The target is a dinitrogenase iron-molybdenum cofactor biosynthesis domain-containing protein from Bacteroidota.

Target sequence: MKKRVAIPVTNEQLSEFFGECNHYEIFGIDGKIVDRERMSLPAGTTTSELPGWLEEMGITDVITFRVNPKIIHLFASKKVNLFVGVPVNSPEVLIEEYLQGKLESDEKIIREITYSTKKIDV

Starting nanobody, numbered sequentially along its chain: DVQLVESGGGLVQPGGSLRLSCAASGDISRFLFMGWYRQAPGKQRELVATIFRIGILYYADSVKGRFTISRDNAKNTVYLQMNSLRPEDTAVYYCNAYSLIARGGRSNYWGQGTLVTVSS

In silico complex, binder last:
């Protein structure tokens, strides 16, 4: 089963906010890591356009910490697997947890994301 | 793993109503949210409505005031009540469920879709 996993990175760690990263680390997965590449964000692209762009680049999975629910819904429309609320760590640690099926969401962050959507809509 | 089965689609005249159902094969309280997306011919799939685990609702601007999402946890079912239907609501409607912990390497689950046609 082939996967291309994107991790938004800032200062060698998972970016705290999805749309605010220096670059993406892309891991090619075929049972194990078979490729690793760095991908720059497209110039002039809004955060709302990123899910479509990542899909066009063949990304199958994205690992995130904080991400706006509207962006979560956009990823769903693109059929990209999105991990939300994953605690900040290095790409190396995160991709290993991904391979072992041990990625976990921080429940406090999930609640924050959910309630901030309601707060914003007021 | 989890299967989603939509029902309730069909042909209806403008101004009419339909109620879509999405029955899940497992406990829906485990999903962060469930909801409905739609895809019209030649268009991208778009969000219609979602209901979060904690009961917060989200609607696309194009359906606010006309559509209502709800759920019945005992029946593991999510509903979309569609009122005041317009020709532009014509689409295949897909049930979606989003899991925080991906089983088998995926966080999204999709139904097969149910066709809604609004026309004279």
């Amino acid at each position: 089963m082939k996967k291309r996993v994107a991790i938004p990175v800032t200062n060698e760690q998972l970016s705290e906010f999805f749309g605010e990263c220096n670059h993406y680390e892309i891991f090619g997965i075929d049972g194990k890591i078979v490729d690793r590449e760095r991908m720059s964000l497209p110039a002039g692209t809004t955060t709302s356009e990123l899910p479509g762009w990542l899909e066009e680049m063949g990304i199958t999975d994205v690992i995130t910490f904080r991400v706006n629910p509207k962006i979560i819904h956009l990823f769903a429309s693109k059929k990209v697997n999105l991990f939300v609320g994953v605690p900040v760590n290095s790409p190396e640690v995160l991709i290993e947890e991904y391979l072992q099926g041990k990625l976990e969401s921080d429940e406090k962050i999930i609640r924050e994301i959910t309630y901030s959507t309601k707060k914003i809509d007021v | 793993d989890v299967q989603l089965v939509e029902s309730g689609g069909g042909l209806v005249q403008p101004g009419g109503s339909l109620r879509l159902s999405c029955a899940a094969s497992g406990d829906i309280s485990r999903f962060l949210f469930m909801g409905w997306y739609r895809q019209a011919p030649g268009k991208q799939r778009e969000l219609v409505a979602t209901i979060f685990r904690i009961g917060i609702l989200y609607y696309a601007d194009s359906v606010k005031g006309r559509f209502t999402i709800s759920r019945d946890n005992a029946k593991n079912t999510v509903y979309l009540q569609m009122n005041s239907l317009r020709p532009e609501d014509t689409a295949v409607y897909y049930c979606n469920a989003y899991s925080l912990i991906a089983r088998g390497g995926r966080s999204n689950y999709w139904g097969q879709g149910t066709l809604v046609t609004v026309s004279s």

All structures and binding effects described here are predicted by computation rather than measured in a laboratory.

## Step 1: position 107

I'd call serine 107 to arginine a heavy loser for predicted binding. In the binder's CDR3 loop, Ser107 hydrogen-bonds through its backbone to the target's Asn81 and through its side chain to the backbone of target Leu82. With arginine, no reliable binding pose emerges, perhaps because the long side chain cannot fit so close to that strand. The starting sequence remains the working design.

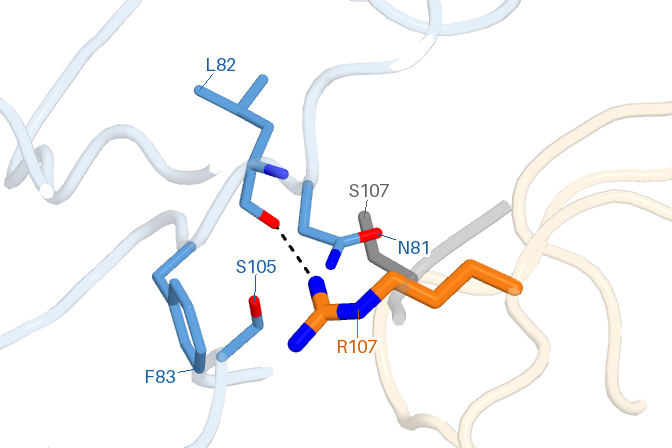
Serine 107 to arginine beside target Asn81, Leu82, Phe83 and Ser105, with the old side chain gray, the new one orange and the target's residues blue. The close-ups each come from a single predicted structure, whose polar contacts are dashed; a bond that most other predictions lack is treated as absent in the text.

## Step 2: position 54

For the isoleucine 54 to aspartate variant, predicted binding deteriorates. Ile54, in CDR2, rests against the target's Thr114 and Tyr115, whereas the variant has no dependable pose. A charged group is probably a poor replacement for hydrocarbon against an aromatic ring. Isoleucine stays.

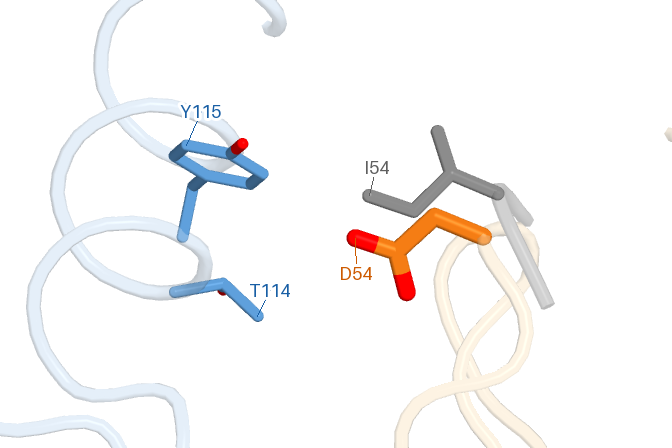
Isoleucine 54 to aspartate, with target Thr114 and Tyr115.

## Step 3: position 107

With serine 107 to aspartate, the binder is predicted to grip the target better. Asp107 gives up serine's hydrogen bonds and makes no lasting target contact of its own, but the binder shifts. Its Leu47 now meets target Leu74, its Phe52 moves from target His73 to Pro69, and its Tyr98 gains target Ala76 while losing a hydrogen bond to the Leu82 backbone. Binder Asn108 stops packing against Ala76.

The benefit seems to come indirectly from this new seating, although the contacts do not show why aspartate brings it about. Asp107 enters the working design.

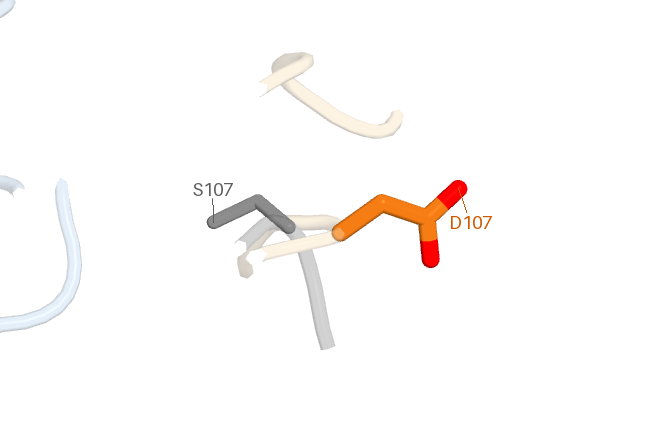
Serine 107 to aspartate, with the old binder laid onto the new pose and no target residue near enough to draw.

## Step 4: position 98

With tyrosine 98 to tryptophan in place, the modelled binder plausibly binds much worse. Tyr98, in CDR3, lies against the target's Ile72 and Ala76, nonpolar side chains one helical turn apart. The tryptophan variant finds no convincing pose, suggesting that its larger double ring fits this spot badly. Tyrosine is kept.

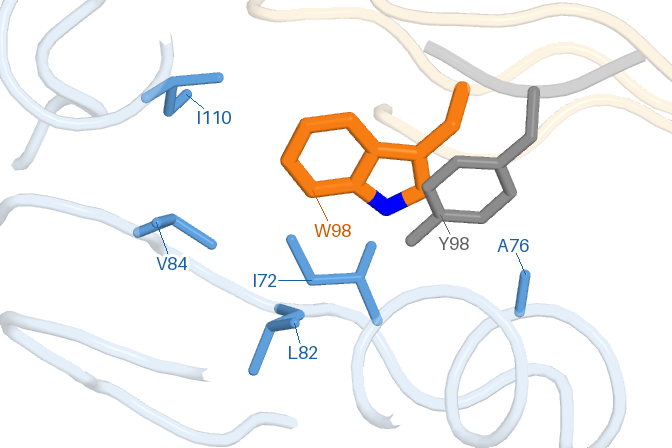
Tyrosine 98 to tryptophan among target Ile72, Ala76, Leu82, Val84 and Ile110.

## Step 5: position 102

I'd call alanine 102 to arginine a loser for predicted binding. Either residue at this CDR3 position makes a backbone-to-backbone hydrogen bond with the target's Ser105, but the arginine side chain adds no contact. Meanwhile, binder Leu47 loses its hold on target Leu74. The longer side chain apparently brings a cost with no return in this design, so it is not carried forward.

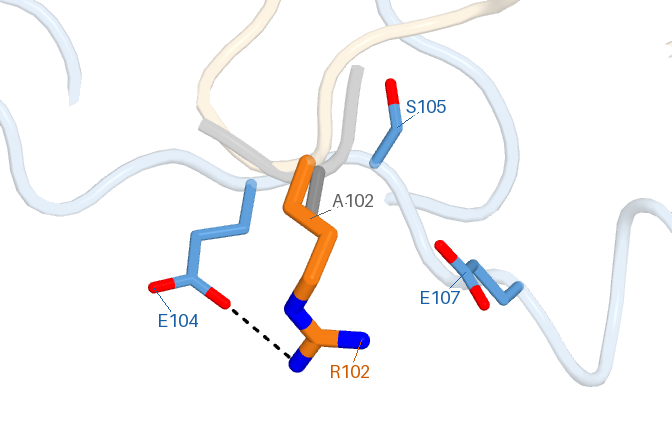
Alanine 102 to arginine near target Glu104, Ser105 and Glu107.

## Step 6: position 100

For the leucine 100 to tyrosine variant, computed binding deteriorates sharply. Leu100, in CDR3, nestles among the target's Leu82, Val84 and Ile110, an oily patch well suited to a branched hydrocarbon. Tyrosine leaves the complex without a trustworthy pose. Its rigid ring may be too long, and its hydroxyl may lack a partner there. Leucine remains.

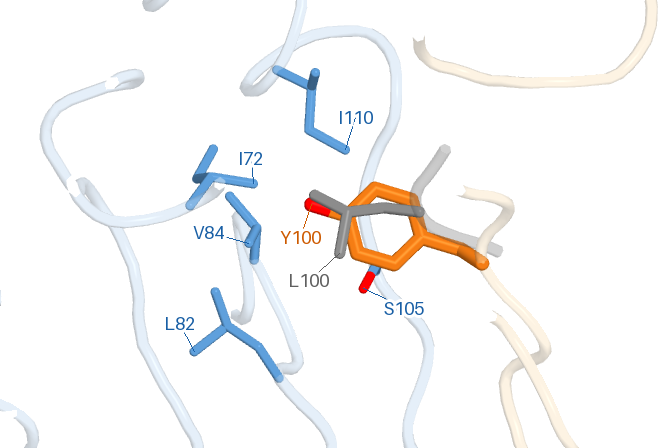
Leucine 100 to tyrosine among target Ile72, Leu82, Val84, Ser105 and Ile110.

## Step 7: position 53

With arginine 53 to valine, the binder is expected to grip the target far better. Arg53, in CDR2, only grazes the target's Glu107, so its charge seems to earn little. Valine instead sits against target Thr114 and Tyr115, and binder Leu100 picks up target Ile72. A compact nonpolar group probably suits this helix surface better than a long, flexible, charged one. Val53 joins Asp107 in the working design.

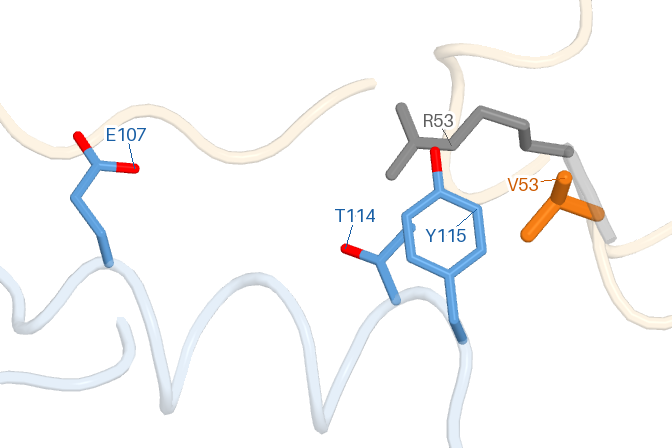
Arginine 53 to valine, with target Glu107, Thr114 and Tyr115.

## Step 8: position 106

Put arginine 106 to lysine in place, and the model has the binder binding much worse. Arg106, in CDR3, hydrogen-bonds to the backbone of the target's Phe75, Lys78 and Val80, where a helix ends in a loop. Lysine merely leans on target Asn81. The binder's framework also loosens, with Tyr37 losing target Ala76 and Trp110 losing Ala76 and Ser77.

Since the positive charge is preserved, the likely difference is arginine's broad guanidinium group, which can reach several backbone carbonyls at once. Arginine stays.

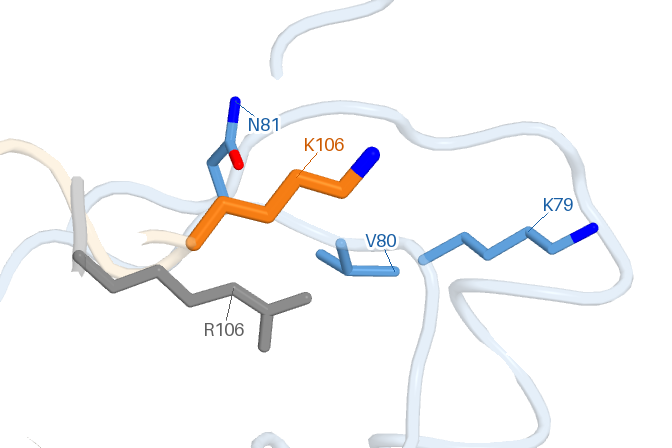
Arginine 106 to lysine near target Lys79, Val80 and Asn81, with the old binder laid onto the new pose.

## Step 9: position 98

I'd call tyrosine 98 to histidine a heavy loser for predicted binding. Tyrosine's contacts with target Ile72 and Ala76 give way to an uncertain pose. Histidine is smaller and more polar, and may cover this surface poorly. Together with the tryptophan result, this suggests that ring size and character both matter. Tyr98 is retained.

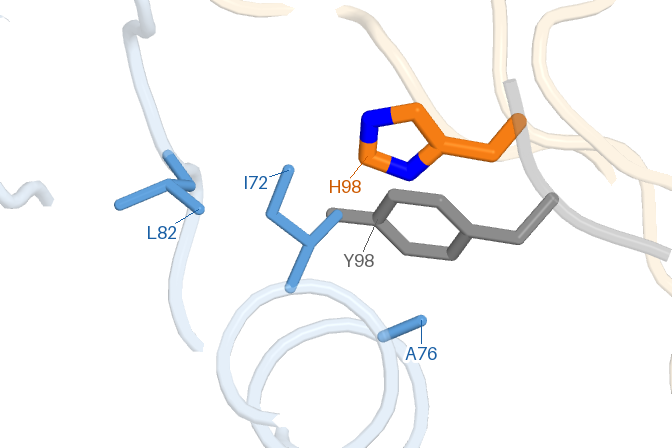
Tyrosine 98 to histidine beside target Ile72, Ala76 and Leu82.

## Step 10: position 108

For the asparagine 108 to alanine variant, predicted binding falls steeply. Asn108, in CDR3, hydrogen-bonds to the backbone of target Ala76, a residue that alanine only brushes. Binder Ile56 gains target Thr114, but binder Tyr37 loses Ala76, and Arg106 loses its bonds to the backbone of target Phe75 and Val80. The asparagine amide thus appears to steady its neighbours at the helix end as well, and it is kept.

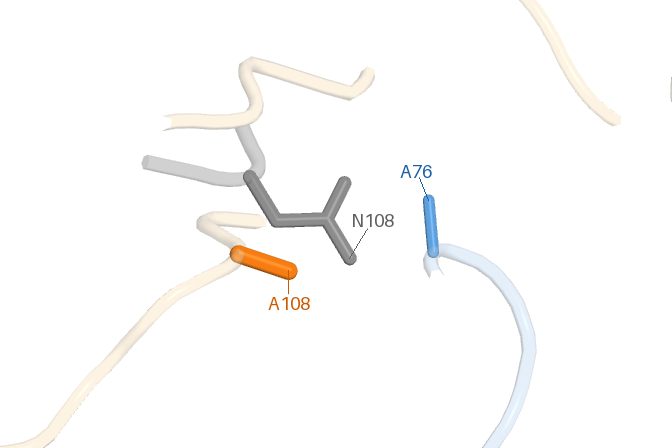
Asparagine 108 to alanine beside target Ala76.

## Step 11: position 102

With alanine 102 to arginine, now on the design carrying Val53, the binder is predicted to grip the target better. The backbone bond to target Ser105 persists, and this time arginine lies against the target's Glu104 and Glu107 and forms salt bridges with them. That seems to outweigh binder Leu47 losing target His73 and binder Trp110 losing target Ala76.

Only position 53 differs from step 5. Removing Arg53, which lay near target Glu107, may have made room for another positive charge there. A substitution's value can depend on its background. Arg102 enters the working design.

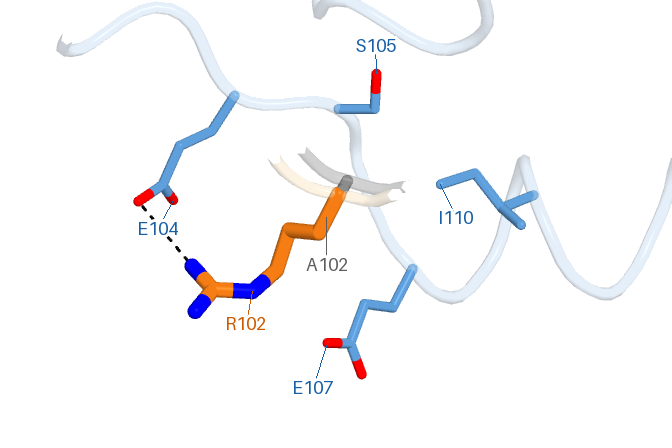
Alanine 102 to arginine, with target Glu104, Ser105, Glu107 and Ile110.

## Step 12: position 52

With phenylalanine 52 to tyrosine in place, the modelled binder plausibly binds far worse. Phe52, in CDR2, contacts the target's Pro69 and His73. Tyrosine keeps His73, hydrogen-bonds to it and reaches target Thr114, but leaves Pro69 as the pose shifts. Binder Leu47 regains His73, while in CDR1, Leu32 trades target Ile72 and Thr114 for Ile110, and Ser29 loses its backbone bond to target Tyr115.

Accommodating the hydroxyl apparently costs more than the new hydrogen bond returns. Phenylalanine stays.

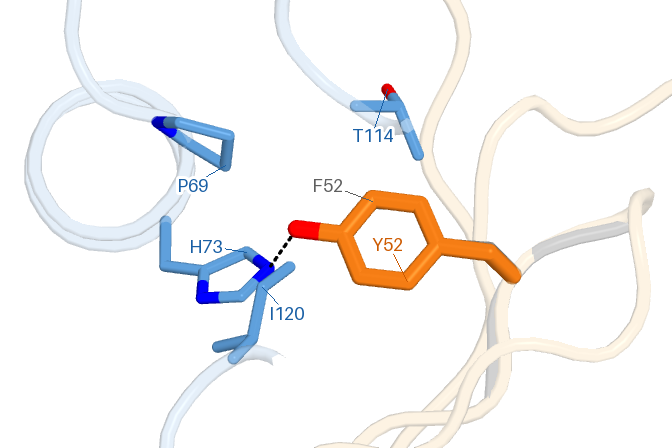
Phenylalanine 52 to tyrosine near target Pro69, His73, Thr114 and Ile120, with the old binder laid onto the new pose.

## Step 13: position 98

I'd call tyrosine 98 to tryptophan, now alongside Val53 and Arg102, a heavy loser for predicted binding. Tyr98 still rests on target Ile72 and Ala76, and tryptophan again yields no credible pose. The changes elsewhere have apparently made no room for the bigger ring, so the working design is unchanged.

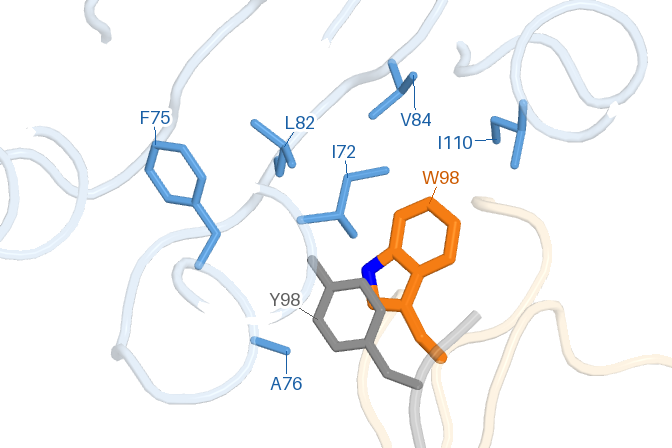
Tyrosine 98 to tryptophan among target Ile72, Phe75, Ala76, Leu82, Val84 and Ile110.

## Step 14: position 58

For the tyrosine 58 to aspartate variant, computed binding deteriorates greatly. Tyr58, in CDR2, helps enclose the target's His73, and with aspartate the pose cannot be placed reliably. A short carboxylate probably cannot replace the broad surface that an aromatic ring offers the histidine. Tyrosine is kept.

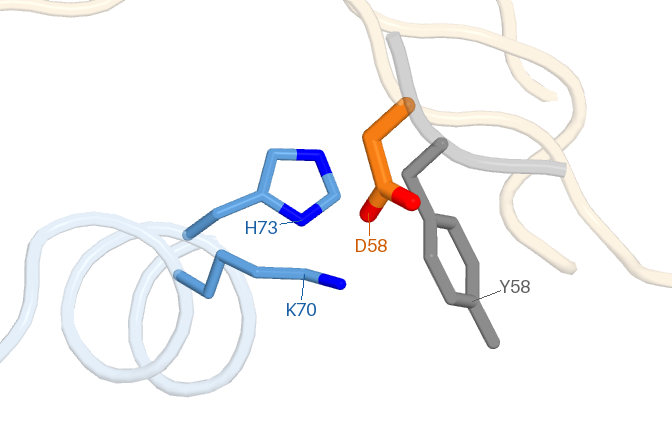
Tyrosine 58 to aspartate near target Lys70 and His73.

## Step 15: position 104

With glycine 104 to serine, the binder is expected to grip the target much worse. The backbone of Gly104, in CDR3, hydrogen-bonds to target Asn81, whereas serine keeps no stable contact. The pose moves, and binder Ser29, Tyr98 and Leu100 lose target Tyr115, Ile72 and Ile113, respectively. Glycine can adopt backbone angles that strain other residues, and this loop may need that freedom. Glycine stays.

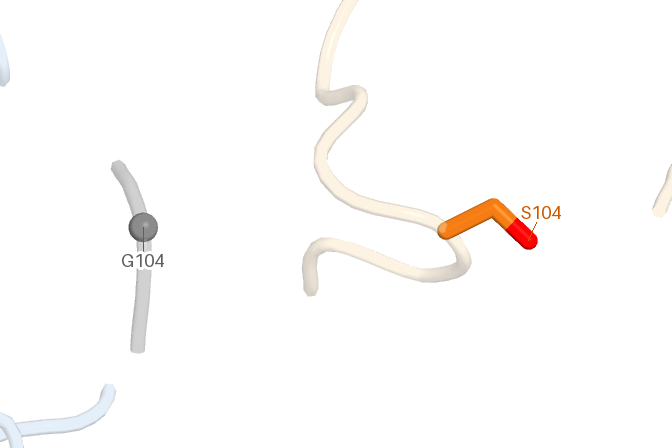
Glycine 104 to serine, with the old binder laid onto the new pose and no target residue close enough to show.

## The resulting design

The best design is the one from step 11, combining arginine 53 to valine, alanine 102 to arginine and serine 107 to aspartate. It is predicted to bind far better than the starting nanobody, with a confidently modelled interface.

Final sequence: DVQLVESGGGLVQPGGSLRLSCAASGDISRFLFMGWYRQAPGKQRELVATIFVIGILYYADSVKGRFTISRDNAKNTVYLQMNSLRPEDTAVYYCNAYSLIRRGGRDNYWGQGTLVTVSS

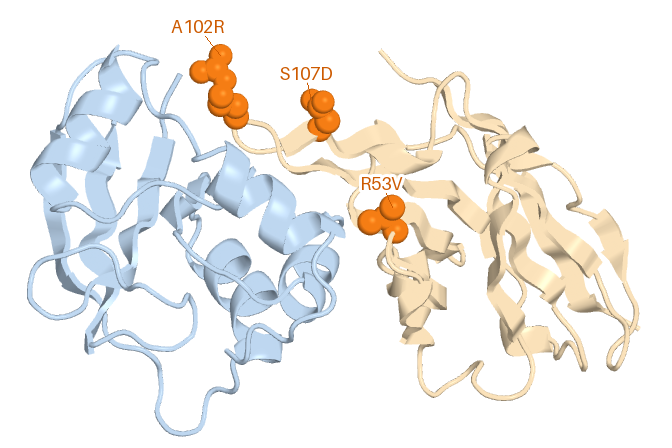
The whole final complex, with the target pale blue, the binder pale orange and the side chains that differ from the start as orange spheres.

## What this target wants

The predictions favor closely fitted, mostly nonpolar cover for the target's Ile72, His73 and Ala76. Binder Phe33, Phe52, Tyr58 and Tyr98 supply rings, while Tyr37 and Thr50 add hydrogen bonds to His73. Aliphatic side chains suit the neighbouring surfaces, with binder Leu100 against target Ile72, Val84, Ile110 and Ile113, and binder Val53 and Ile54 around target Tyr115.

The favored polar contacts are specific. Binder Arg106 and Asn108 engage the target backbone around the helix end, and Gly104 bonds to target Asn81. Binder Arg102 and Arg103 pair with the acidic loop at target Glu104, with Arg102 also reaching Glu107, though it helps only once Val53 is present. Aspartate is favored at binder position 107 despite having no steady partner.

In the binder, the predictions argue against aspartate at 54 or 58, arginine at 53 or 107, tyrosine at 100, tryptophan or histidine at 98, and alanine at 108. Even conservative-looking changes, such as tyrosine at 52, serine at 104 or lysine at 106, are predicted to be very costly.